A tryptophan, set between a phenylalanine and a tyrosine in an aromatic stretch of strand, marks this largely acidic site on a cupin domain protein from Planctomycetia. The binder is a nanobody, numbered sequentially like the target and not by an antibody scheme. Every structure and binding outcome described here is computed, not measured.

Target sequence: MQQNLFGNIPSSLPDELIETLASGDKVRVERIVSQGHHSAEDFWYDQEEAEWVLLLKGNARLVFQDPAEAVELQPGDYVLIAAHRKHRVDWTAPDTQTIWLAVFFRESTDD

Starting nanobody: QVQLVETGGGLVQPGGSLRLSCAASGFTFSKRAMGWARQVPGKGLEWVSYIDPFGSKAYQDSVKGRFTISRDNAKSTVYLQMNSLKPEDTAVYYCATSGGRFVSDGPGTSWGQGTQVTVSS

The predicted pose of the binder on its target:
Amino acid sequence: MQQNLFGNIPSSLPDELIETLASGDKVRVERIVSQGHHSAEDFWYDQEEAEWVLLLKGNARLVFQDPAEAVELQPGDYVLIAAHRKHRVDWTAPDTQTIWLAVFFRESTDD
Amino acid sequence: QVQLVETGGGLVQPGGSLRLSCAASGFTFSKRAMGWARQVPGKGLEWVSYIDPFGSKAYQDSVKGRFTISRDNAKSTVYLQMNSLKPEDTAVYYCATSGGRFVSDGPGTSWGQGTQVTVSS
Repeated sequence: MQQNLFGNIPSSLPDELIETLASGDKVRVERIVSQGHHSAEDFWYDQEEAEWVLLLKGNARLVFQDPAEAVELQPGDYVLIAAHRKHRVDWTAPDTQTIWLAVFFRESTDD
Repeated sequence: QVQLVETGGGLVQPGGSLRLSCAASGFTFSKRAMGWARQVPGKGLEWVSYIDPFGSKAYQDSVKGRFTISRDNAKSTVYLQMNSLKPEDTAVYYCATSGGRFVSDGPGTSWGQGTQVTVSS
């Protein structure tokens, strides 16, 4: 029953490895593993879901719009990305694996 | 075997609209990210739009507000609605699928054959 976020990672990552760990009606939890992967030039994500993302291992840089902001992430750092906040992954460390835990959720409209 | 077949390209005047479709087969469509890239004459390949299995979307900055990606899991089809077209949108448009995000080119990406979009005044 016990699982480990640092386990079962291939040594070669031609693309980011994305794995859904748990999901519900308004929430999902993903492990994301990067190694040098980054967003395409001038390519900006605009998500319906809010995203709480924690860097567990490695290093990365996120870049945001409106307002413009760059955030350097080290292990233990997390960021809450509001729904529709435009962002991209500017850089991930190329010579180590960067392991992210991401929680995507939809804001409640009941209140 | 993964197959992606694009349709809906053509010639259109500036300011016009086109809707591209990409019919997919040979994989579990509802579990895969889908996207569109384009080959602009005289330039390299660039990503245009992306939609993951959960509806999260991304757009190239130059098309935001004009292009809308969508998917229909029941029809295994991804769409690109292109409005307010400009001459600089002229390109061959390719449908793509990947198990991950389109954050960089990778050997895990599968591509369609492309459809020509020409915007000419």

In the starting model, the binder's Lys57, Tyr59 and Asp61 pair backbone to backbone with the target's Asp46, Trp44 and Asp42. Binder residues Trp47, Tyr50 and Ala58 cover the target's Phe43, while CDR3 reaches toward its Pro14 and Ile18. The starting design is the first running best, and each variant is built on and compared with the running best of the moment.

The first variant combines Y59F in CDR2 with S98N and R101P in CDR3. Tyr59 pairs with the target's Trp44, Ser98 grazes its Asp15, and Arg101 forms a salt bridge with its Glu16 and rests on Ile18. The result is a predicted loss, with no reliable pose. Proline cannot keep the salt bridge, but no single edit can be blamed.

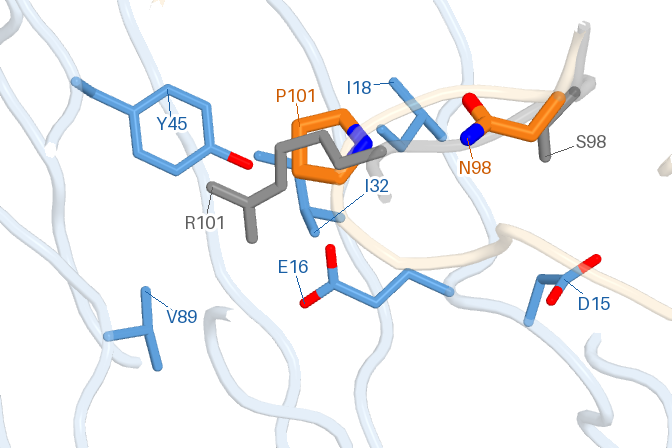
R101P and S98N overlaid on the earlier pose near target Asp15, Glu16 and Ile18, with old side chains gray, new ones orange and target residues blue. Each close-up shows one of several predicted models, with close polar atoms joined by dashes; the discussion ignores those that don't recur across predictions.

T109H changes a CDR3 threonine that only brushes the target's Asp15. The calculation disfavors it. The variant's placement is uncertain, and so faint an original contact does not explain the loss.

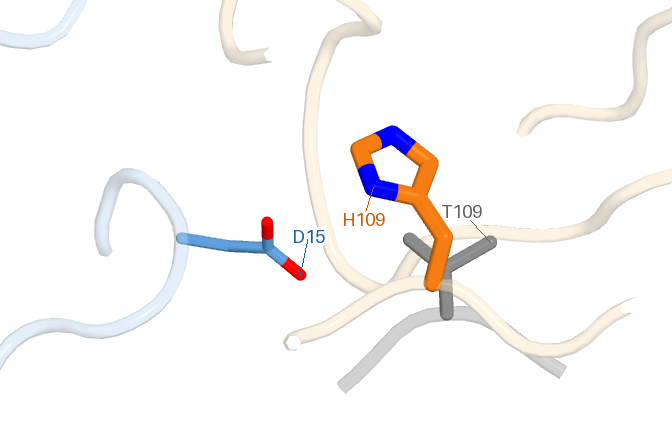
T109H beside target Asp15.

F54I replaces the CDR2 phenylalanine lying against the target's Arg28. Predicted affinity is lower, and no dependable pose emerges. A flat ring may suit arginine's planar guanidinium group better than a branched aliphatic chain does.

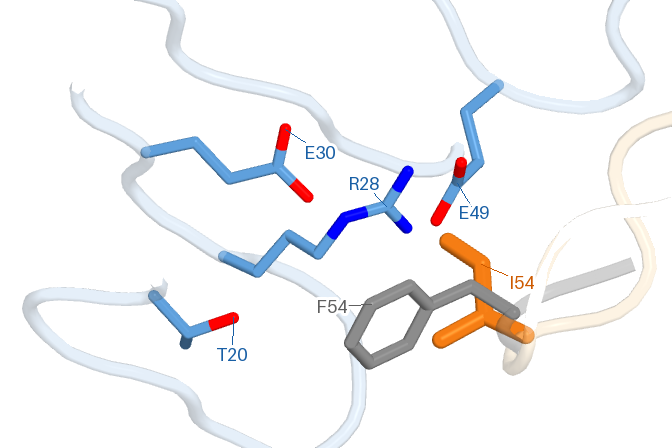
F54I overlaid on the earlier pose near target Arg28, Glu30 and Glu49.

F54Y, Y59W and G99K come together. Phe54 lies on the target's Arg28, Tyr59 pairs with its Trp44, and Gly99 in CDR3 has no lasting contact. This variant is predicted to bind far better and becomes the running best, carrying all three edits forward. Tyr54 stays on Arg28, and Lys99 finds no steady partner. Trp59 keeps the backbone bond and adds packing against the target's Asp46 and Lys86, while the binder's Ser56 now meets Gln47. The broader indole plausibly helps, though this variant cannot apportion credit.

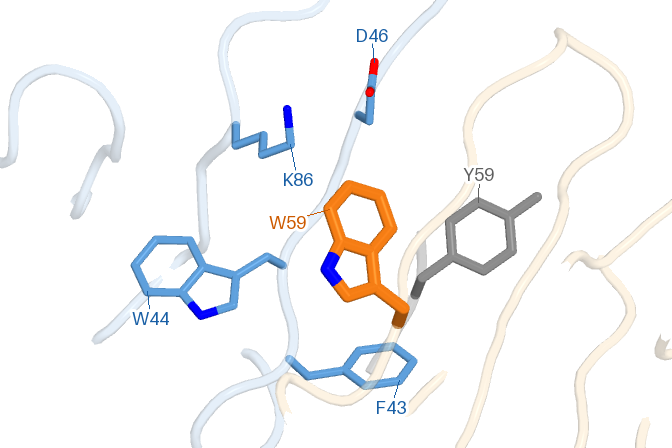
Y59W with target Phe43, Trp44, Asp46 and Lys86.

A58L enlarges the CDR2 alanine tucked against the target's Phe43 and Tyr45. A large predicted loss follows, and the model cannot place the binder with confidence. There is probably too little room for leucine between the paired backbones and those rings.

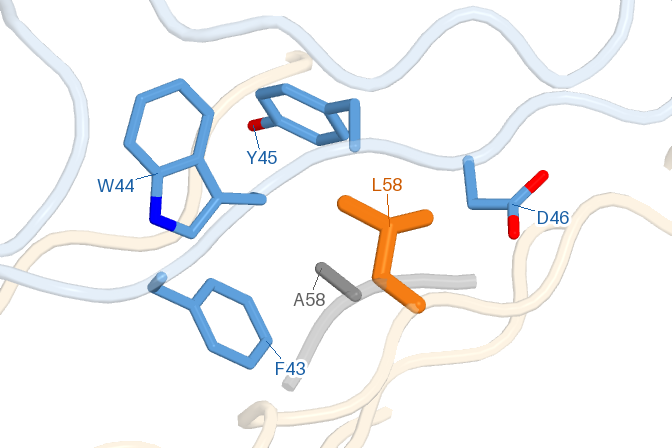
A58L with target Phe43, Trp44 and Tyr45.

W59Y is joined by G100S and G106D in CDR3. Trp59 packs against the target's Asp46 and Lys86, while Gly100 and Gly106 skim its Ile18 and Asp15, respectively. The set is strongly disfavored by the calculation. Tyr59 retains only the backbone bond, Ser100 makes marginal contact, and Asp106 brings a negative charge close to Asp15. Lost packing and repulsion may together outweigh new hydrogen bonds from CDR3 to the target's Tyr45 and Ala40 backbones.

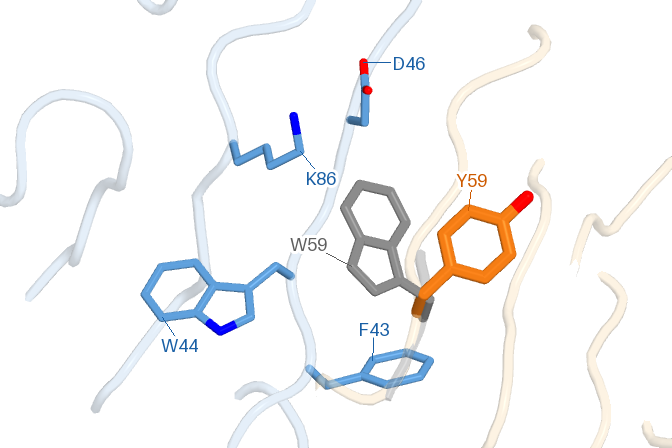
W59Y with target Trp44, Asp46 and Lys86.

Y54R swaps the ring resting on the target's Arg28 for an arginine. It is predicted to diminish binding. Arg54 still lies against Arg28, but the neighboring positive charges probably repel each other.

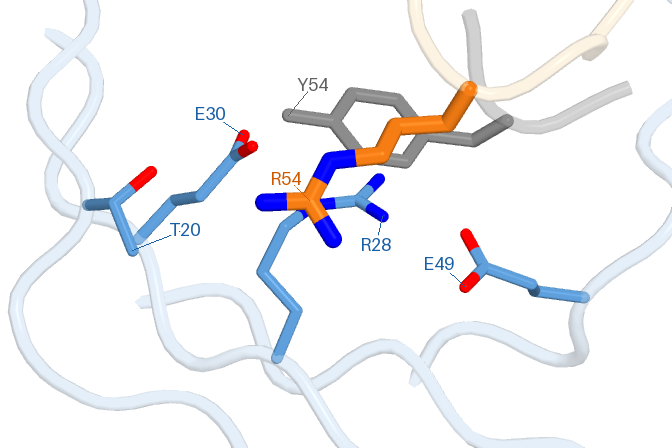
Y54R with target Arg28, Glu30 and Glu49.

A58L is paired with R101S and S104A in CDR3. Ala58 sits against the target's Phe43 and Tyr45, Arg101 now rests on its Ile18 and Ile32, and Ser104 hydrogen-bonds to its Asp15. Predicted affinity is much lower, with no trustworthy pose. Since A58L alone gives a large loss, the cost of shortening the CDR3 side chains is unknown.

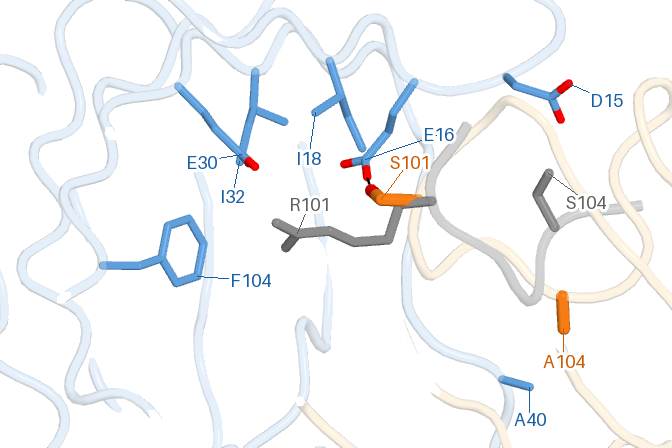
R101S and S104A near target Asp15, Ile18 and Ile32.

F102S shrinks a CDR3 phenylalanine that makes only glancing contact with the target's Tyr45. The edit brings a predicted gain and joins the running best. Ser102 itself just grazes the target's Glu16 and Ile18. Elsewhere, the binder's Gln60 gains a hydrogen bond to the Glu41 backbone, and its Arg101 settles on the target's Phe104, albeit near the like-charged Arg28. The benefit may be indirect, with the smaller residue letting the loop rearrange.

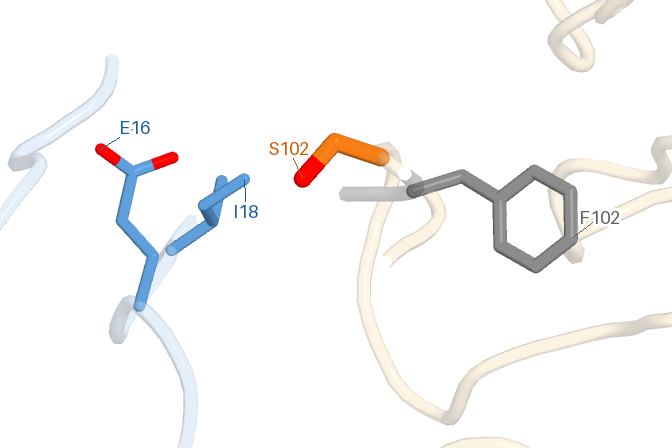
F102S with target Glu16 and Ile18.

Y54W, G55L and W59Y all fall in CDR2. Tyr54 now contacts the target's Arg28 and Glu49, Gly55 brushes its Glu48, and Trp59 pairs with Trp44 and packs against Asp46. The variant is predicted to bind far worse and has no reliable pose. Added bulk at 54 and 55 may crowd the loop, but the edits cannot be separated.

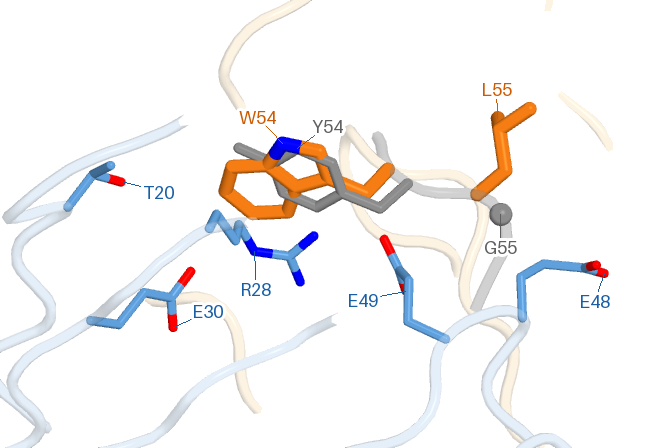
Y54W and G55L near target Arg28, Glu48 and Glu49.

A58M puts a longer, flexible side chain where alanine meets the target's Phe43 and Tyr45. The predicted loss is large, and the pose is unresolved. Unbranched methionine fares badly just as leucine does, which suggests that size is the obstacle.

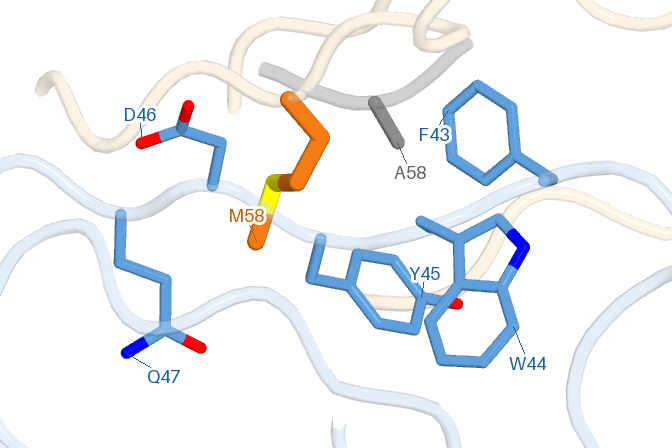
A58M with target Phe43, Trp44 and Tyr45.

Y54R returns in the Ser102 background, where Tyr54 touches the target's Arg28 and Glu49. It is predicted to diminish binding sharply. No credible pose is available to inspect, but repulsion from Arg28 remains a likely cause despite the acidic residues nearby.

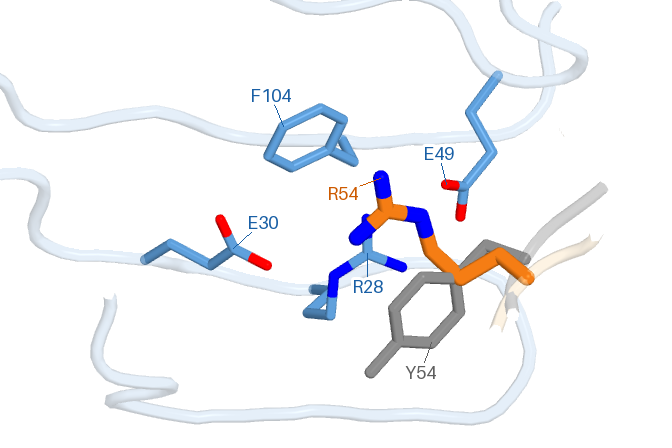
Y54R overlaid on the earlier pose near target Arg28, Glu30 and Glu49.

W59Y on its own replaces the tryptophan that pairs with the target's Trp44 and leans on its Asp46. This variant is predicted to bind worse. Tyr59 keeps the backbone bond but loses the Asp46 packing, so the larger ring appears to contribute in its own right.

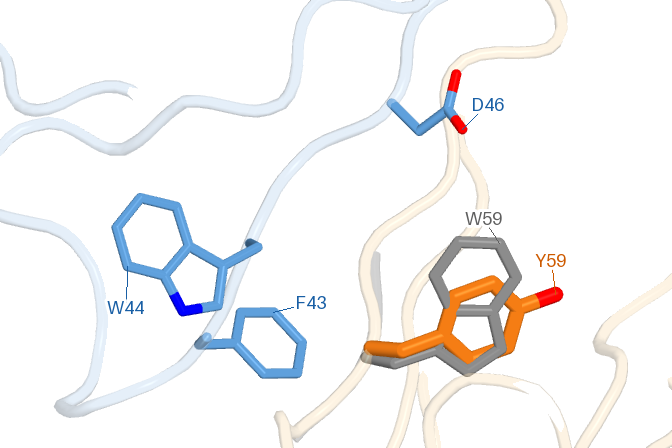
W59Y with target Phe43, Trp44 and Asp46.

S56H and K57Y in CDR2 accompany G108K in CDR3. Ser56 touches the target's Gln47, while the backbones of Lys57 and Gly108 hydrogen-bond to its Asp46 and Asp15, respectively. The calculation disfavors the combination. Both bonds survive, His56 adds a hydrogen bond to the target's Glu49 and packing on its Phe104, and Lys108 leans on Asp15. The binder's Gly55 also pairs with the Glu48 backbone. These richer contacts do not account for the loss.

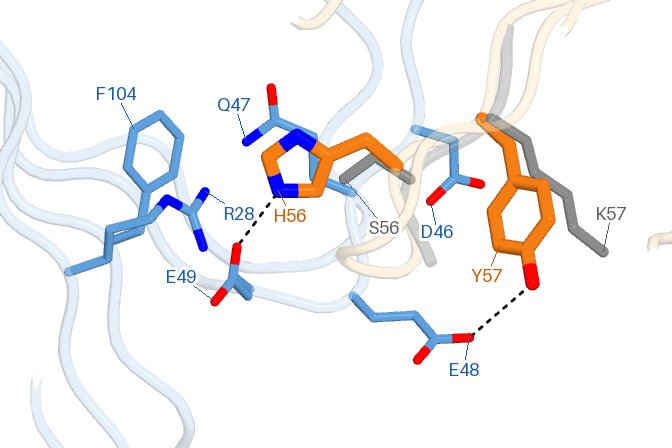
S56H and K57Y near target Asp46, Gln47, Glu49 and Phe104.

S56N alters the serine that lies against the target's Gln47. The edit is predicted to boost binding and enters the running best. Asn56 keeps that contact and hydrogen-bonds to the backbones of the target's Glu48 and Glu49, as well as the Glu49 side chain. Its amide seems to fit this loop well enough to offset the binder's Asp52 now lying near Glu49.

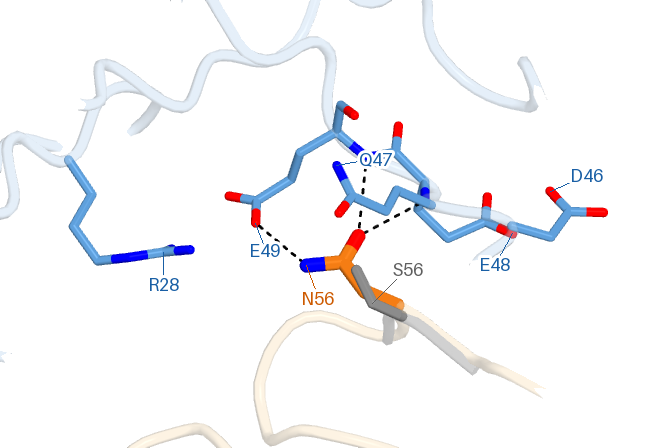
S56N with target Gln47, Glu48 and Glu49.

Y54N removes the ring that packs against the target's Arg28 and Glu49, at a position whose backbone bonds to its Arg106. Predicted affinity is far lower. Asn54 keeps the Glu49 and Arg106 contacts but trades packing on Arg28 for a hydrogen bond, apparently a poor substitute for an aromatic face. The binder's Lys64 also comes close to the target's like-charged Lys86.

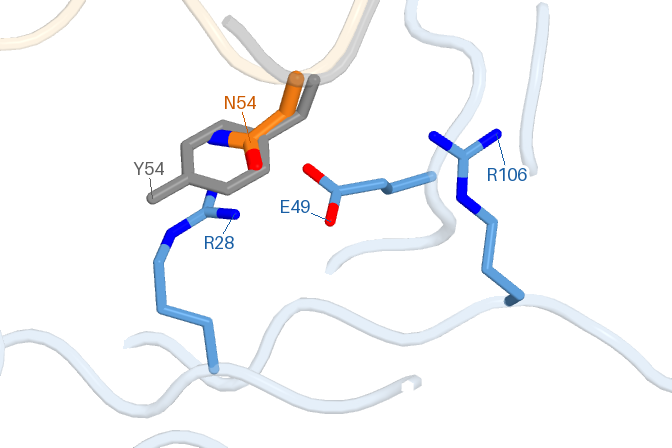
Y54N with target Arg28, Glu49 and Arg106.

The best design overall carries F54Y, S56N, Y59W, G99K and F102S. It is predicted to bind far better than the start, and its interface is modelled with confidence.

Final nanobody: QVQLVETGGGLVQPGGSLRLSCAASGFTFSKRAMGWARQVPGKGLEWVSYIDPYGNKAWQDSVKGRFTISRDNAKSTVYLQMNSLKPEDTAVYYCATSKGRSVSDGPGTSWGQGTQVTVSS

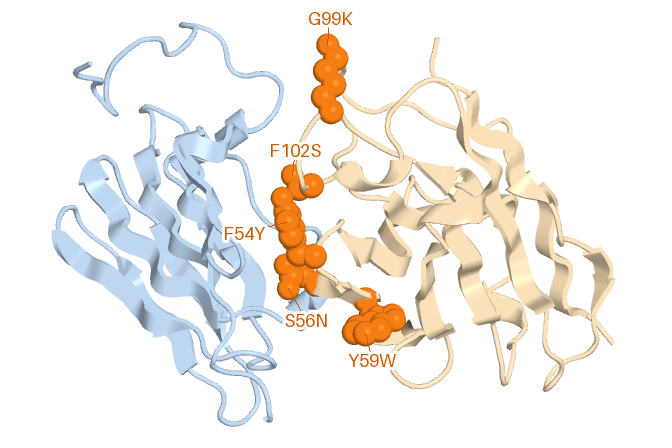
The final complex, with the target pale blue, the binder pale orange and side chains that differ from the start shown as orange spheres.

For this target, the predictions favor a binder whose residues 57, 59 and 61 pair with the backbone of Asp46, Trp44 and Asp42, with binder Trp47 and Tyr50 covering Phe43. Along that stretch they favor a small alanine at 58 against the target's Phe43 and Tyr45, and tryptophan at 59 to reach its Asp46. Position 54 does best with an aromatic ring on the target's Arg28, tyrosine in the best design, and 56 with an asparagine that bonds to its Glu48–Glu49 loop. In CDR3, serine is favored over phenylalanine at 102. The best model also has Arg101 bridging to the target's Glu30, and Ser104 and Gly108 bonding to its Asp15, though no variant tests these alone. The calculations argue against bulk at 58, against isoleucine, asparagine or arginine at 54, and, more tentatively, against an acidic side chain beside the target's Asp15.